The target is a putative quinol monooxygenase from Phenylobacterium sp., possibly a single domain of it: MAVIGLAVLLPSAEGRDAVMKALRDAVPKFHAEAGCELYALHESGDEIVIIEKFTDTASLDLHASGEALKAMRRAMKGLVEVKRSEVLNPLPIGGDAGVL

The starting binder is a 116-residue nanobody: EVQLVESGGGLVQAGGSLGLSCSASGLPFRYSIMGWYRQAPGKQREFVARITSSGTTTYADTVKGRFTISRDNAKNTVYLQMNSLKPEDTAVYYCSSDFTFILEYWGQGTLVTVSS

Modelled complex:
């Protein structure tokens, strides 16, 4: 069963450029990981909102233990606050337009 | 508010066994990688064991064959069964939780003392 994740990040004012660079470097690597179906960045005010989809729990584990994520965490250390971190339960309504 | 609360620490003789547990709240436990680390006096915190959300386990070489990590997703609890304990296993043991984002969460630790 697919795993849908939501993260809301708030970079510090002085850390914002470094956080954005870390994301730009890491996200294409996440896209190349087996089972990463979506990893999409958004802005909302000062916050960065990430919506992600993985094929299954094994694919999520691969991502969570991967070197790309570890490198990103090192680059962001001390520069960002995580405002929300959730796994979403899909409620598919309609056809293709109702699913991620 | 994520909380990780370790329990089960204490004094045990060399060759003995001890079971640790860690209760988690405020996080998506079923999807988290759970782990145990330890820190002996004057040393850096070191990896002990990890269990992924899919149940794959990894152990530090120094504890392989003696320690077993397991999880109960219904109880939001991760366990560390420690057998054939040695004085070198004396440390504060920390529960950790790692999800896909930047967050690493840590418990307060539980002391394990192995006497010779």
């Amino acid at each position: 069963m697919a795993v849908i994740g939501l993260a809301v990040l708030l970079p510090s004012a002085e850390g914002r450029d470094a956080v954005m660079k870390a994301l730009r470097d890491a996200v294409p690597k996440f896209h190349a990981e087996a089972g990463c179906e979506l990893y999409a960045l958004h802005e909302s005010g000062d916050e960065i909102v990430i919506i992600e989809k993985f094929t299954d729990t094994a694919s999520l584990d691969l991502h969570a233990s991967g070197e790309a994520l570890k490198a990103m965490r090192r680059a962001m250390k001390g520069l960002v606050e995580v405002k929300r971190s959730e796994v979403l339960n899909p409620l598919p309504i309609g056809g293709d337009a109702g699913v991620l | 508010e994520v909380q990780l609360v370790e329990s089960g620490g204490g004094l045990v003789q060399a060759g003995g066994s001890l079971g640790l547990s860690c209760s988690a709240s405020g996080l998506p436990f079923r999807y988290s990688i759970m782990g145990w680390y330890r820190q002996a006096p004057g040393k850096q915190r070191e990896f002990v064991a990890r269990i992924t959300s899919s149940g794959t386990t990894t152990y530090a070489d120094t504890v392989k064959g003696r320690f077993t990590i397991s999880r109960d997703n219904a109880k939001n609890t991760v366990y560390l069964q420690m057998n054939s304990l040695k004085p070198e296993d004396t440390a504060v043991y920390y529960c950790s939780s790692d999800f896909t984002f930047i967050l690493e969460y840590w418990g307060q630790g539980t002391l394990v003392t192995v006497s010779s």

The site combines a helical face of the target, including T57, L60, D61, A64, R73 and M76, with strands bearing V3, L9, E52, V82, S85 and V87. Initially, the binder's CDR1 loop lies against target V87 and the nearby helix, CDR2 hydrogen-bonds to target D61, and CDR3 spans helices and strands. Residues are numbered sequentially along each chain, not by an antibody scheme. All structures and binding outcomes described here come from a prediction model, not from measurement. Each round mutates the current lead, the best design up to that point.

## Round 1: I102W

Binder I102, in CDR3, rests against target L9 and M76. It seems from the prediction that the I102W variant binds about as strongly as the starting design, which remains the lead. The tryptophan leaves both residues and meets target V82, so one hydrophobic contact may simply compensate for another.

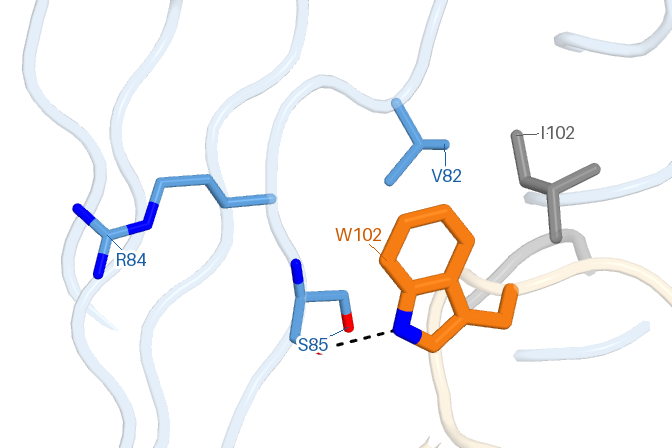
I102W near target V82, R84 and S85, with the old binder laid onto the new pose, the old side chain in gray, the new one in orange and target residues in blue. Dashes in these pictures mark polar contacts in a single prediction; the text counts only contacts that most of the models share.

## Round 2: P28V and S54H

Binder P28, in CDR1, touches target V87, while S54, in CDR2, hydrogen-bonds to target D61 through both backbone and side chain. P28V and S54H together yield a looser predicted binder, and neither is kept. The model cannot place this variant reliably, so its contacts offer no explanation. Losing either the proline's rigidity or the serine's hydroxyl could be responsible.

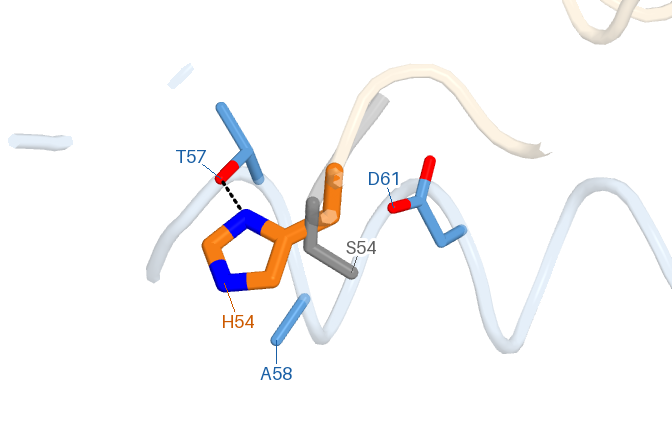
S54H beside target T57, A58 and D61.

## Round 3: I102P

I102P replaces the same CDR3 isoleucine that contacts target L9 and M76. The computed affinity conferred by I102P exceeds that of the current lead, and the mutation is carried forward.

The proline retains L9 and reaches V82 in place of M76. Its neighbors adjust: binder T100 gains a hydrogen bond to target E52 and F99 meets target L60, although F101 loses target A7. Proline restricts the backbone while remaining nonpolar, so it may hold CDR3 in a shape that suits this surface.

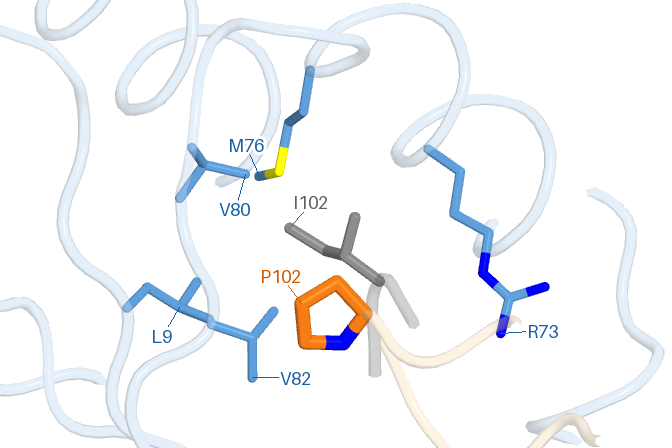
I102P among target L9, R73, M76, V80 and V82.

## Round 4: P28N

P28N puts a polar amide where the binder's CDR1 proline touches target V87. Per the model, P28N probably lowers affinity, and the lead is unchanged. No dependable pose emerges, which leaves the cause open. A more flexible CDR1 is one possibility in this version of the binder.

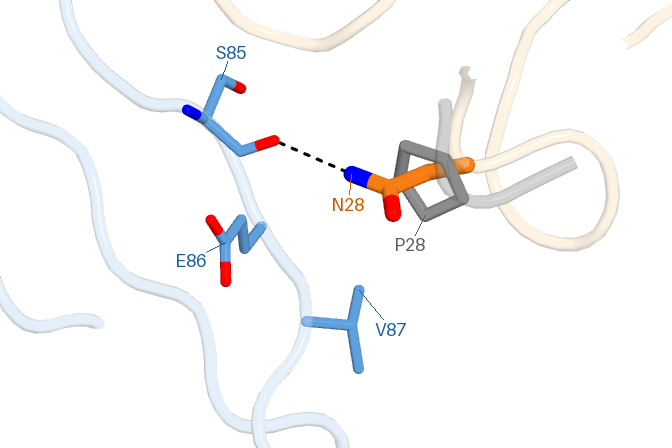
P28N near target S85, E86 and V87.

## Round 5: Y31R and P102S

Binder Y31, in CDR1, lies against target V3, T57, L60 and V87, and P102 touches target L9 and V82. It seems that the Y31R/P102S variant binds far less strongly in the model than the current lead, and it is discarded. Its position on the target is uncertain. Both mutations bring polar groups to largely hydrophobic patches, a plausible cost, but their effects cannot be separated.

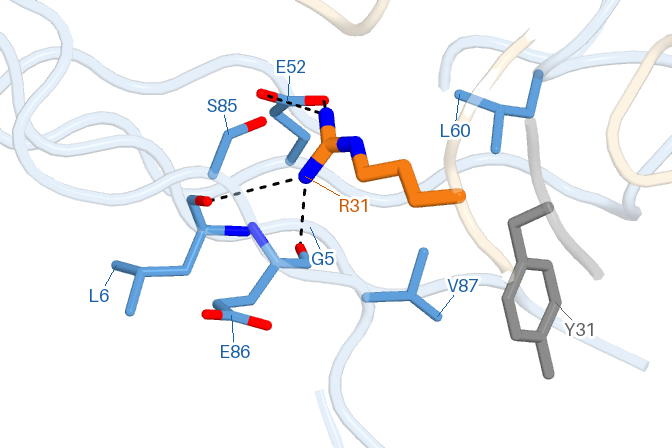
Y31R with target G5, L6, E52, L60, S85, E86 and V87.

## Round 6: S53E and S54L

The binder's CDR2 serines, S53 and S54, each form backbone and side-chain hydrogen bonds to target D61. S53E and S54L, applied together, yield a much looser predicted binder, so the lead stands. Again the model settles on no trustworthy pose. The glutamate may be repelled by D61, and the leucine has no hydroxyl to offer it.

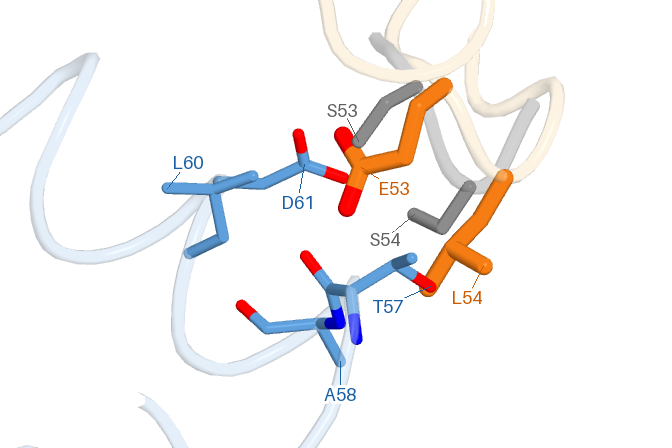
S53E and S54L near target T57, A58, L60 and D61, with the variant laid onto the earlier design's pose.

## Round 7: S53A and D98I

S53A removes one of the binder hydroxyls bonded to target D61, and D98I removes a CDR3 aspartate that forms a salt bridge with target R73. The predicted affinity of this pair exceeds that of the current lead, and both mutations are retained.

A53 preserves the backbone bond to D61. I98 only grazes target A64 and R73, and binder F99 loses a backbone hydrogen bond to R73. These contacts do not explain the gain, and neither mutation can be credited alone. The result does suggest that the S53 hydroxyl and the salt bridge are dispensable, perhaps because such groups interact about as well with water.

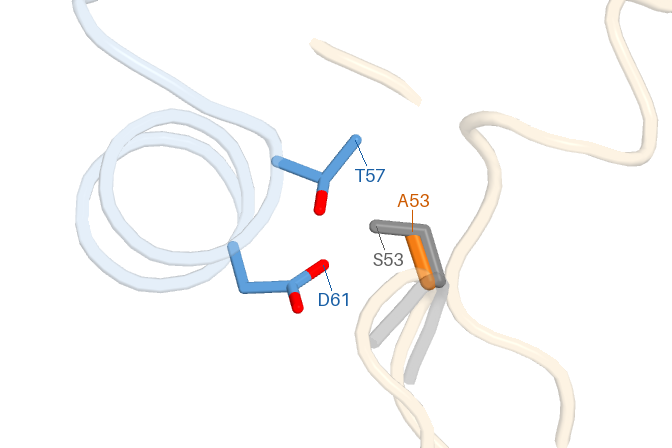
S53A beside target T57 and D61.

## Round 8: F101T

Binder F101, in CDR3, sits against target A7, I50, E52 and S85. Per the model, F101T probably boosts affinity, and the variant becomes the lead.

The threonine gives up those contacts, touches target V82 and forms a backbone hydrogen bond to target R73. Binder F99 regains its own backbone bond to R73, I98 settles against that arginine, and P102 reaches target V80. Removing the bulky ring probably lets the loop sit where its backbone can engage R73.

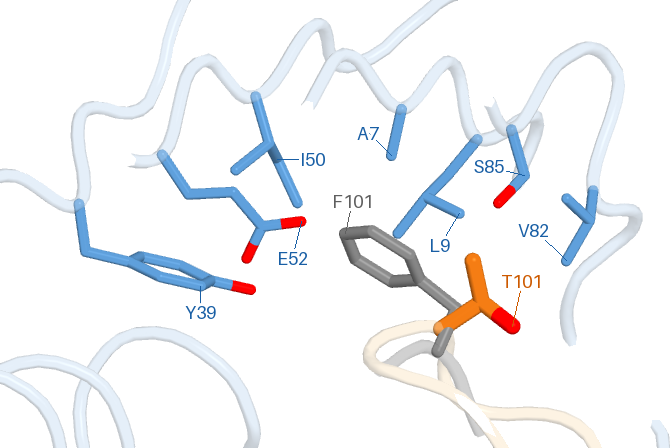
F101T with target A7, L9, Y39, I50, E52, V82 and S85.

## Round 9: T100S

Binder T100, in CDR3, hydrogen-bonds to target E52 and presses against E52 and H63. It seems that the T100S variant has stronger predicted binding than the current lead, which it replaces.

The serine keeps the hydrogen bond without the other close contacts. Elsewhere, binder I33 gains target D61 and P102 loses target V80. The hydroxyl appears to be the useful group here, and dropping the methyl may ease its fit against the carboxylate.

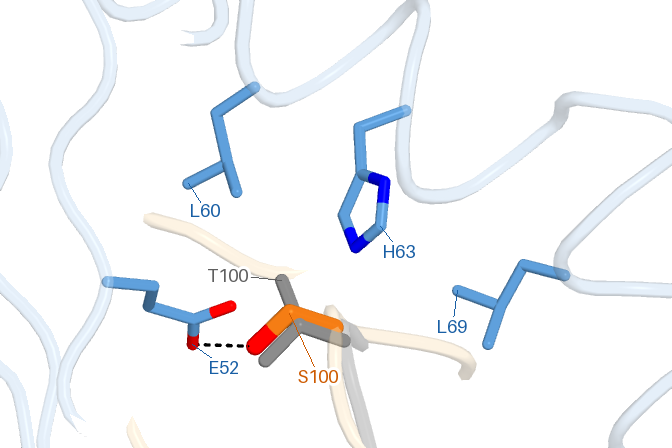
T100S near target E52, L60, H63 and L69.

## Round 10: T52V and S100R

Binder T52, in CDR2, touches and hydrogen-bonds to target D61, while binder S100 bonds to target E52. T52V and S100R together yield a far looser binder in the prediction, and both are dropped.

V52 still touches D61 but cannot bond to it. R100 forms a salt bridge with E52, contacts target G5 and L60, and hydrogen-bonds to the backbone of target L6 and E86. However, binder I33, I98 and F99 lose their contacts with target D61, R73 and L60, respectively. Accommodating the long arginine may displace the surrounding loops, though the valine's share of the loss is unknown.

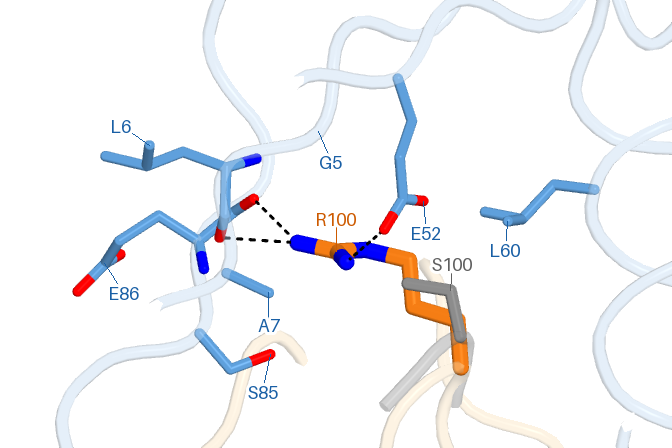
S100R among target G5, L6, A7, E52, L60, S85 and E86.

## Round 11: S54T

S54T adds a methyl group to the remaining CDR2 serine that bonds to target D61. The computed affinity conferred by S54T roughly equals that of the current lead, so serine stays. The threonine preserves the backbone and side-chain bonds and also touches target T57 and A58. Retaining the hydroxyl probably explains the tolerance, while the added contact brings no evident benefit.

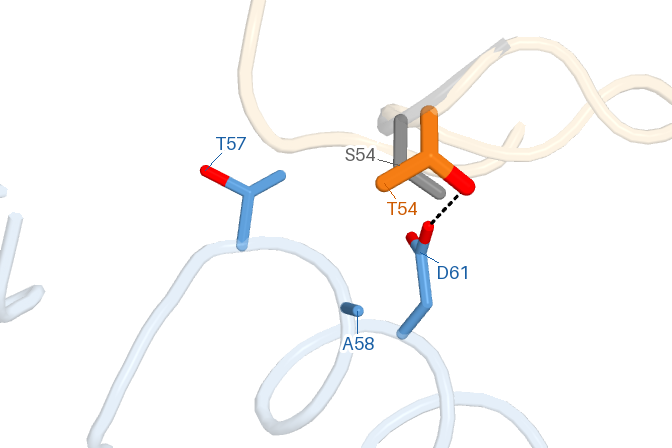
S54T beside target T57, A58 and D61.

## Round 12: P28N and T52F

In the current lead, binder P28 only brushes target S85 and V87, and binder T52 lies against target D61 and hydrogen-bonds to it. Per the model, combining P28N with T52F probably raises affinity, and both are carried forward.

N28 hydrogen-bonds to the side chain and backbone of S85 and contacts target E86 and V87, as suits an amide beside a strand. F52 rests against D61 without a hydrogen bond. Because P28N alone lowered predicted affinity in round 4, either the phenylalanine accounts for the gain or the asparagine's value depends on the other mutations now present.

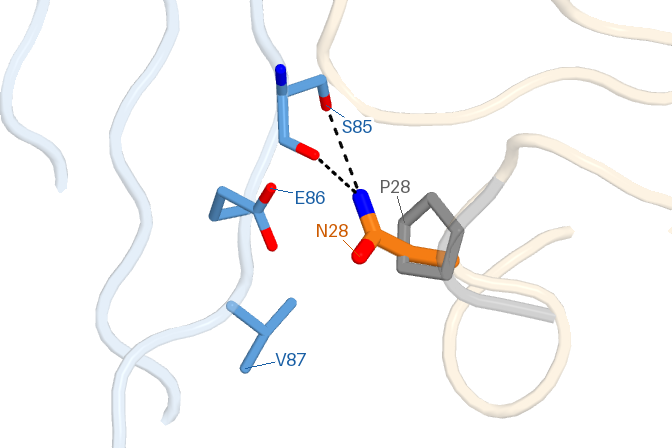
P28N with target S85, E86 and V87.

## Round 13: Y31F, L103F and Y105Q

Binder Y31 contacts target V3, L60 and V87. In CDR3, L103 leans on target V82, which Y105 just skims. It seems that the Y31F/L103F/Y105Q variant binds less strongly in the model than the current lead, and it is set aside.

F31 retains the tyrosine's partners, F103 adds target V80, and Q105 makes no consistent contact. Binder N28 trades its side-chain bond with target S85 for one to the V87 backbone, while F99 loses target L60 and E104 loses target R73. The loss may reflect these scattered shifts, but no single mutation can be blamed.

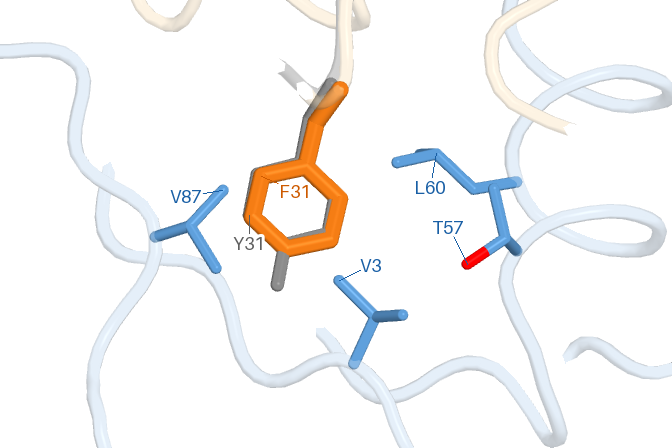
Y31F near target V3, T57, L60 and V87.

## Round 14: Y31F, P102L and L103I

Binder Y31 again starts against target V3, L60 and V87, with P102 on target L9 and M76 and L103 on target V82. Applying Y31F, P102L and L103I yields a much looser predicted binder, and the lead is unchanged.

F31 and I103 keep the same partners, and L102 extends its reach to target R73, V80 and V82. Meanwhile, binder I33 loses target D61, I98 loses R73, and N28 loses a bond to target S85. Releasing the proline's constraint could be costly, consistent with round 3, although the other mutations may contribute.

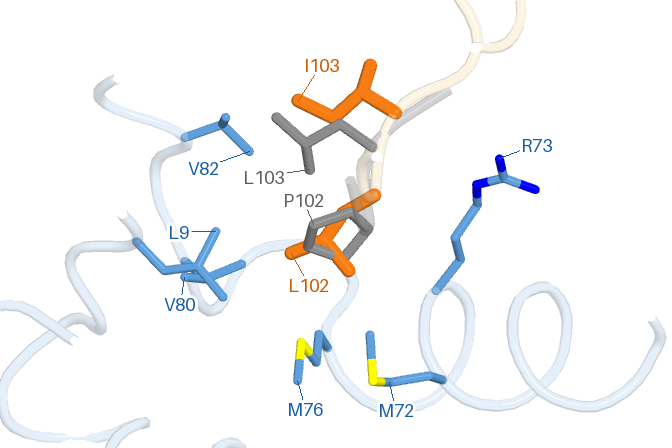
P102L and L103I among target L9, M72, R73, M76, V80 and V82.

## Round 15: A53I and S54R

Binder A53 and S54 both bond to target D61 through the backbone, and S54 also uses its hydroxyl. The predicted affinity conferred by A53I and S54R trails that of the current lead by a wide margin, so neither is adopted.

The backbone bonds survive, with I53 touching target T57, L60 and D61 and R54 touching target A58. The side-chain bond to D61 disappears, however, and the arginine forms no salt bridge to replace it. Binder N28, I33 and F99 also lose interactions. Together with rounds 2, 6 and 11, this suggests that the CDR2 turn prefers small residues and a hydroxyl at position 54.

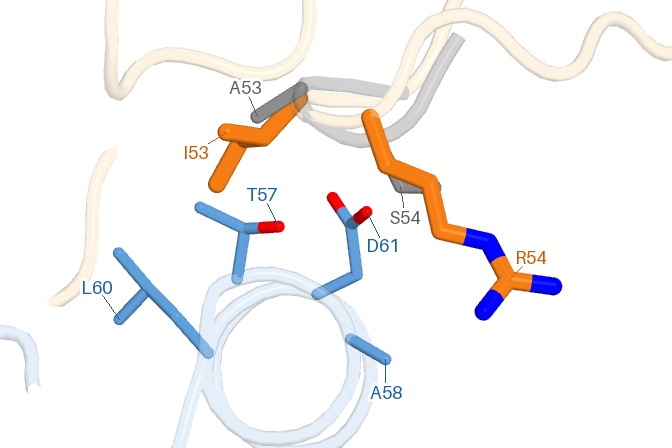
S54R and A53I beside target T57, A58, L60 and D61.

## Round 16: T56G, F99S and L103V

Binder T56, in CDR2, has no steady contact with the target. F99 touches target L60 and V87 and bonds through its backbone to target R73, and L103 touches target V82. Per the model, T56G, F99S and L103V together probably boost affinity, and all are kept.

G56 stays clear of the target, S99 retains only the backbone bond, and V103 still meets V82. Binder S54 gains target T57 and A58, while N28 loses its bonds to target S85 and its contact with V87. Smaller side chains may let the loops seat more easily, but the contacts do not clearly account for the gain or identify which mutation matters.

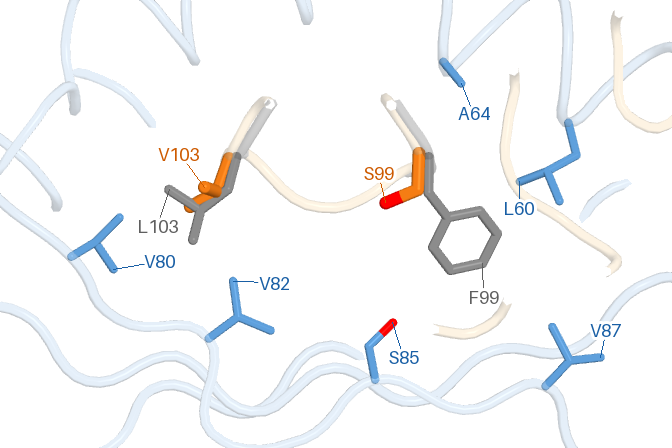
F99S and L103V near target L60, A64, V80, V82, S85 and V87.

## The final design

The best design overall is the round 16 variant: EVQLVESGGGLVQAGGSLGLSCSASGLNFRYSIMGWYRQAPGKQREFVARIFASGGTTYADTVKGRFTISRDNAKNTVYLQMNSLKPEDTAVYYCSSISSTPVEYWGQGTLVTVSS

It carries P28N, T52F, S53A, T56G, D98I, F99S, T100S, F101T, I102P and L103V. Its predicted binding is far stronger than that of the starting nanobody, and its interface is modelled with confidence.

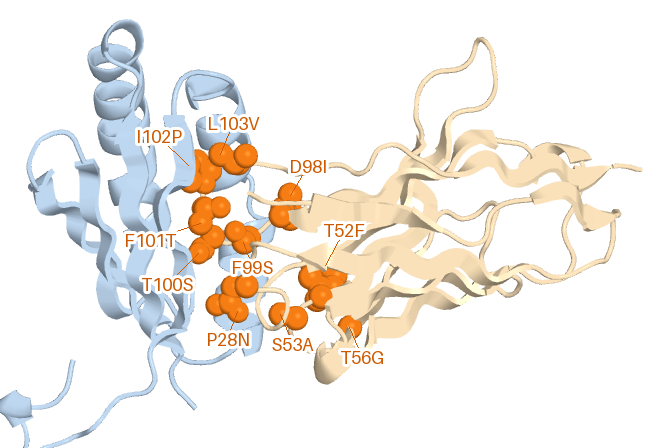
The whole final complex, with the target in pale blue, the binder in pale orange and side chains that differ from the start as orange spheres.

## What the target wants from a binder

Around target D61, the predictions favor backbone hydrogen bonds from binder positions 53 and 54, with a small residue at 53 and serine or threonine at 54. Binder F52 and I33 rest against the same aspartate, and I33 also meets target A64 and S65. The hydrophobic patch of target V3, L60 and V87 is covered by binder Y31, which no successful variant replaces.

In CDR3, they favor compact side chains. Target R73 takes a backbone hydrogen bond from binder position 99 and contact from I98, with no need for a salt bridge. Target E52 suits a serine at binder position 100. Proline at 102 meets target L9 and M76, while threonine at 101 and valine at 103 meet target V82.

The predictions disfavor variants with bulky or charged residues at binder positions 53 and 54, arginine at 31 or 100, or serine or leucine in place of P102, although each of these was tested only alongside other mutations. Extra contacts from a larger side chain are a poor guide here, since they often come with losses elsewhere in the modelled interface.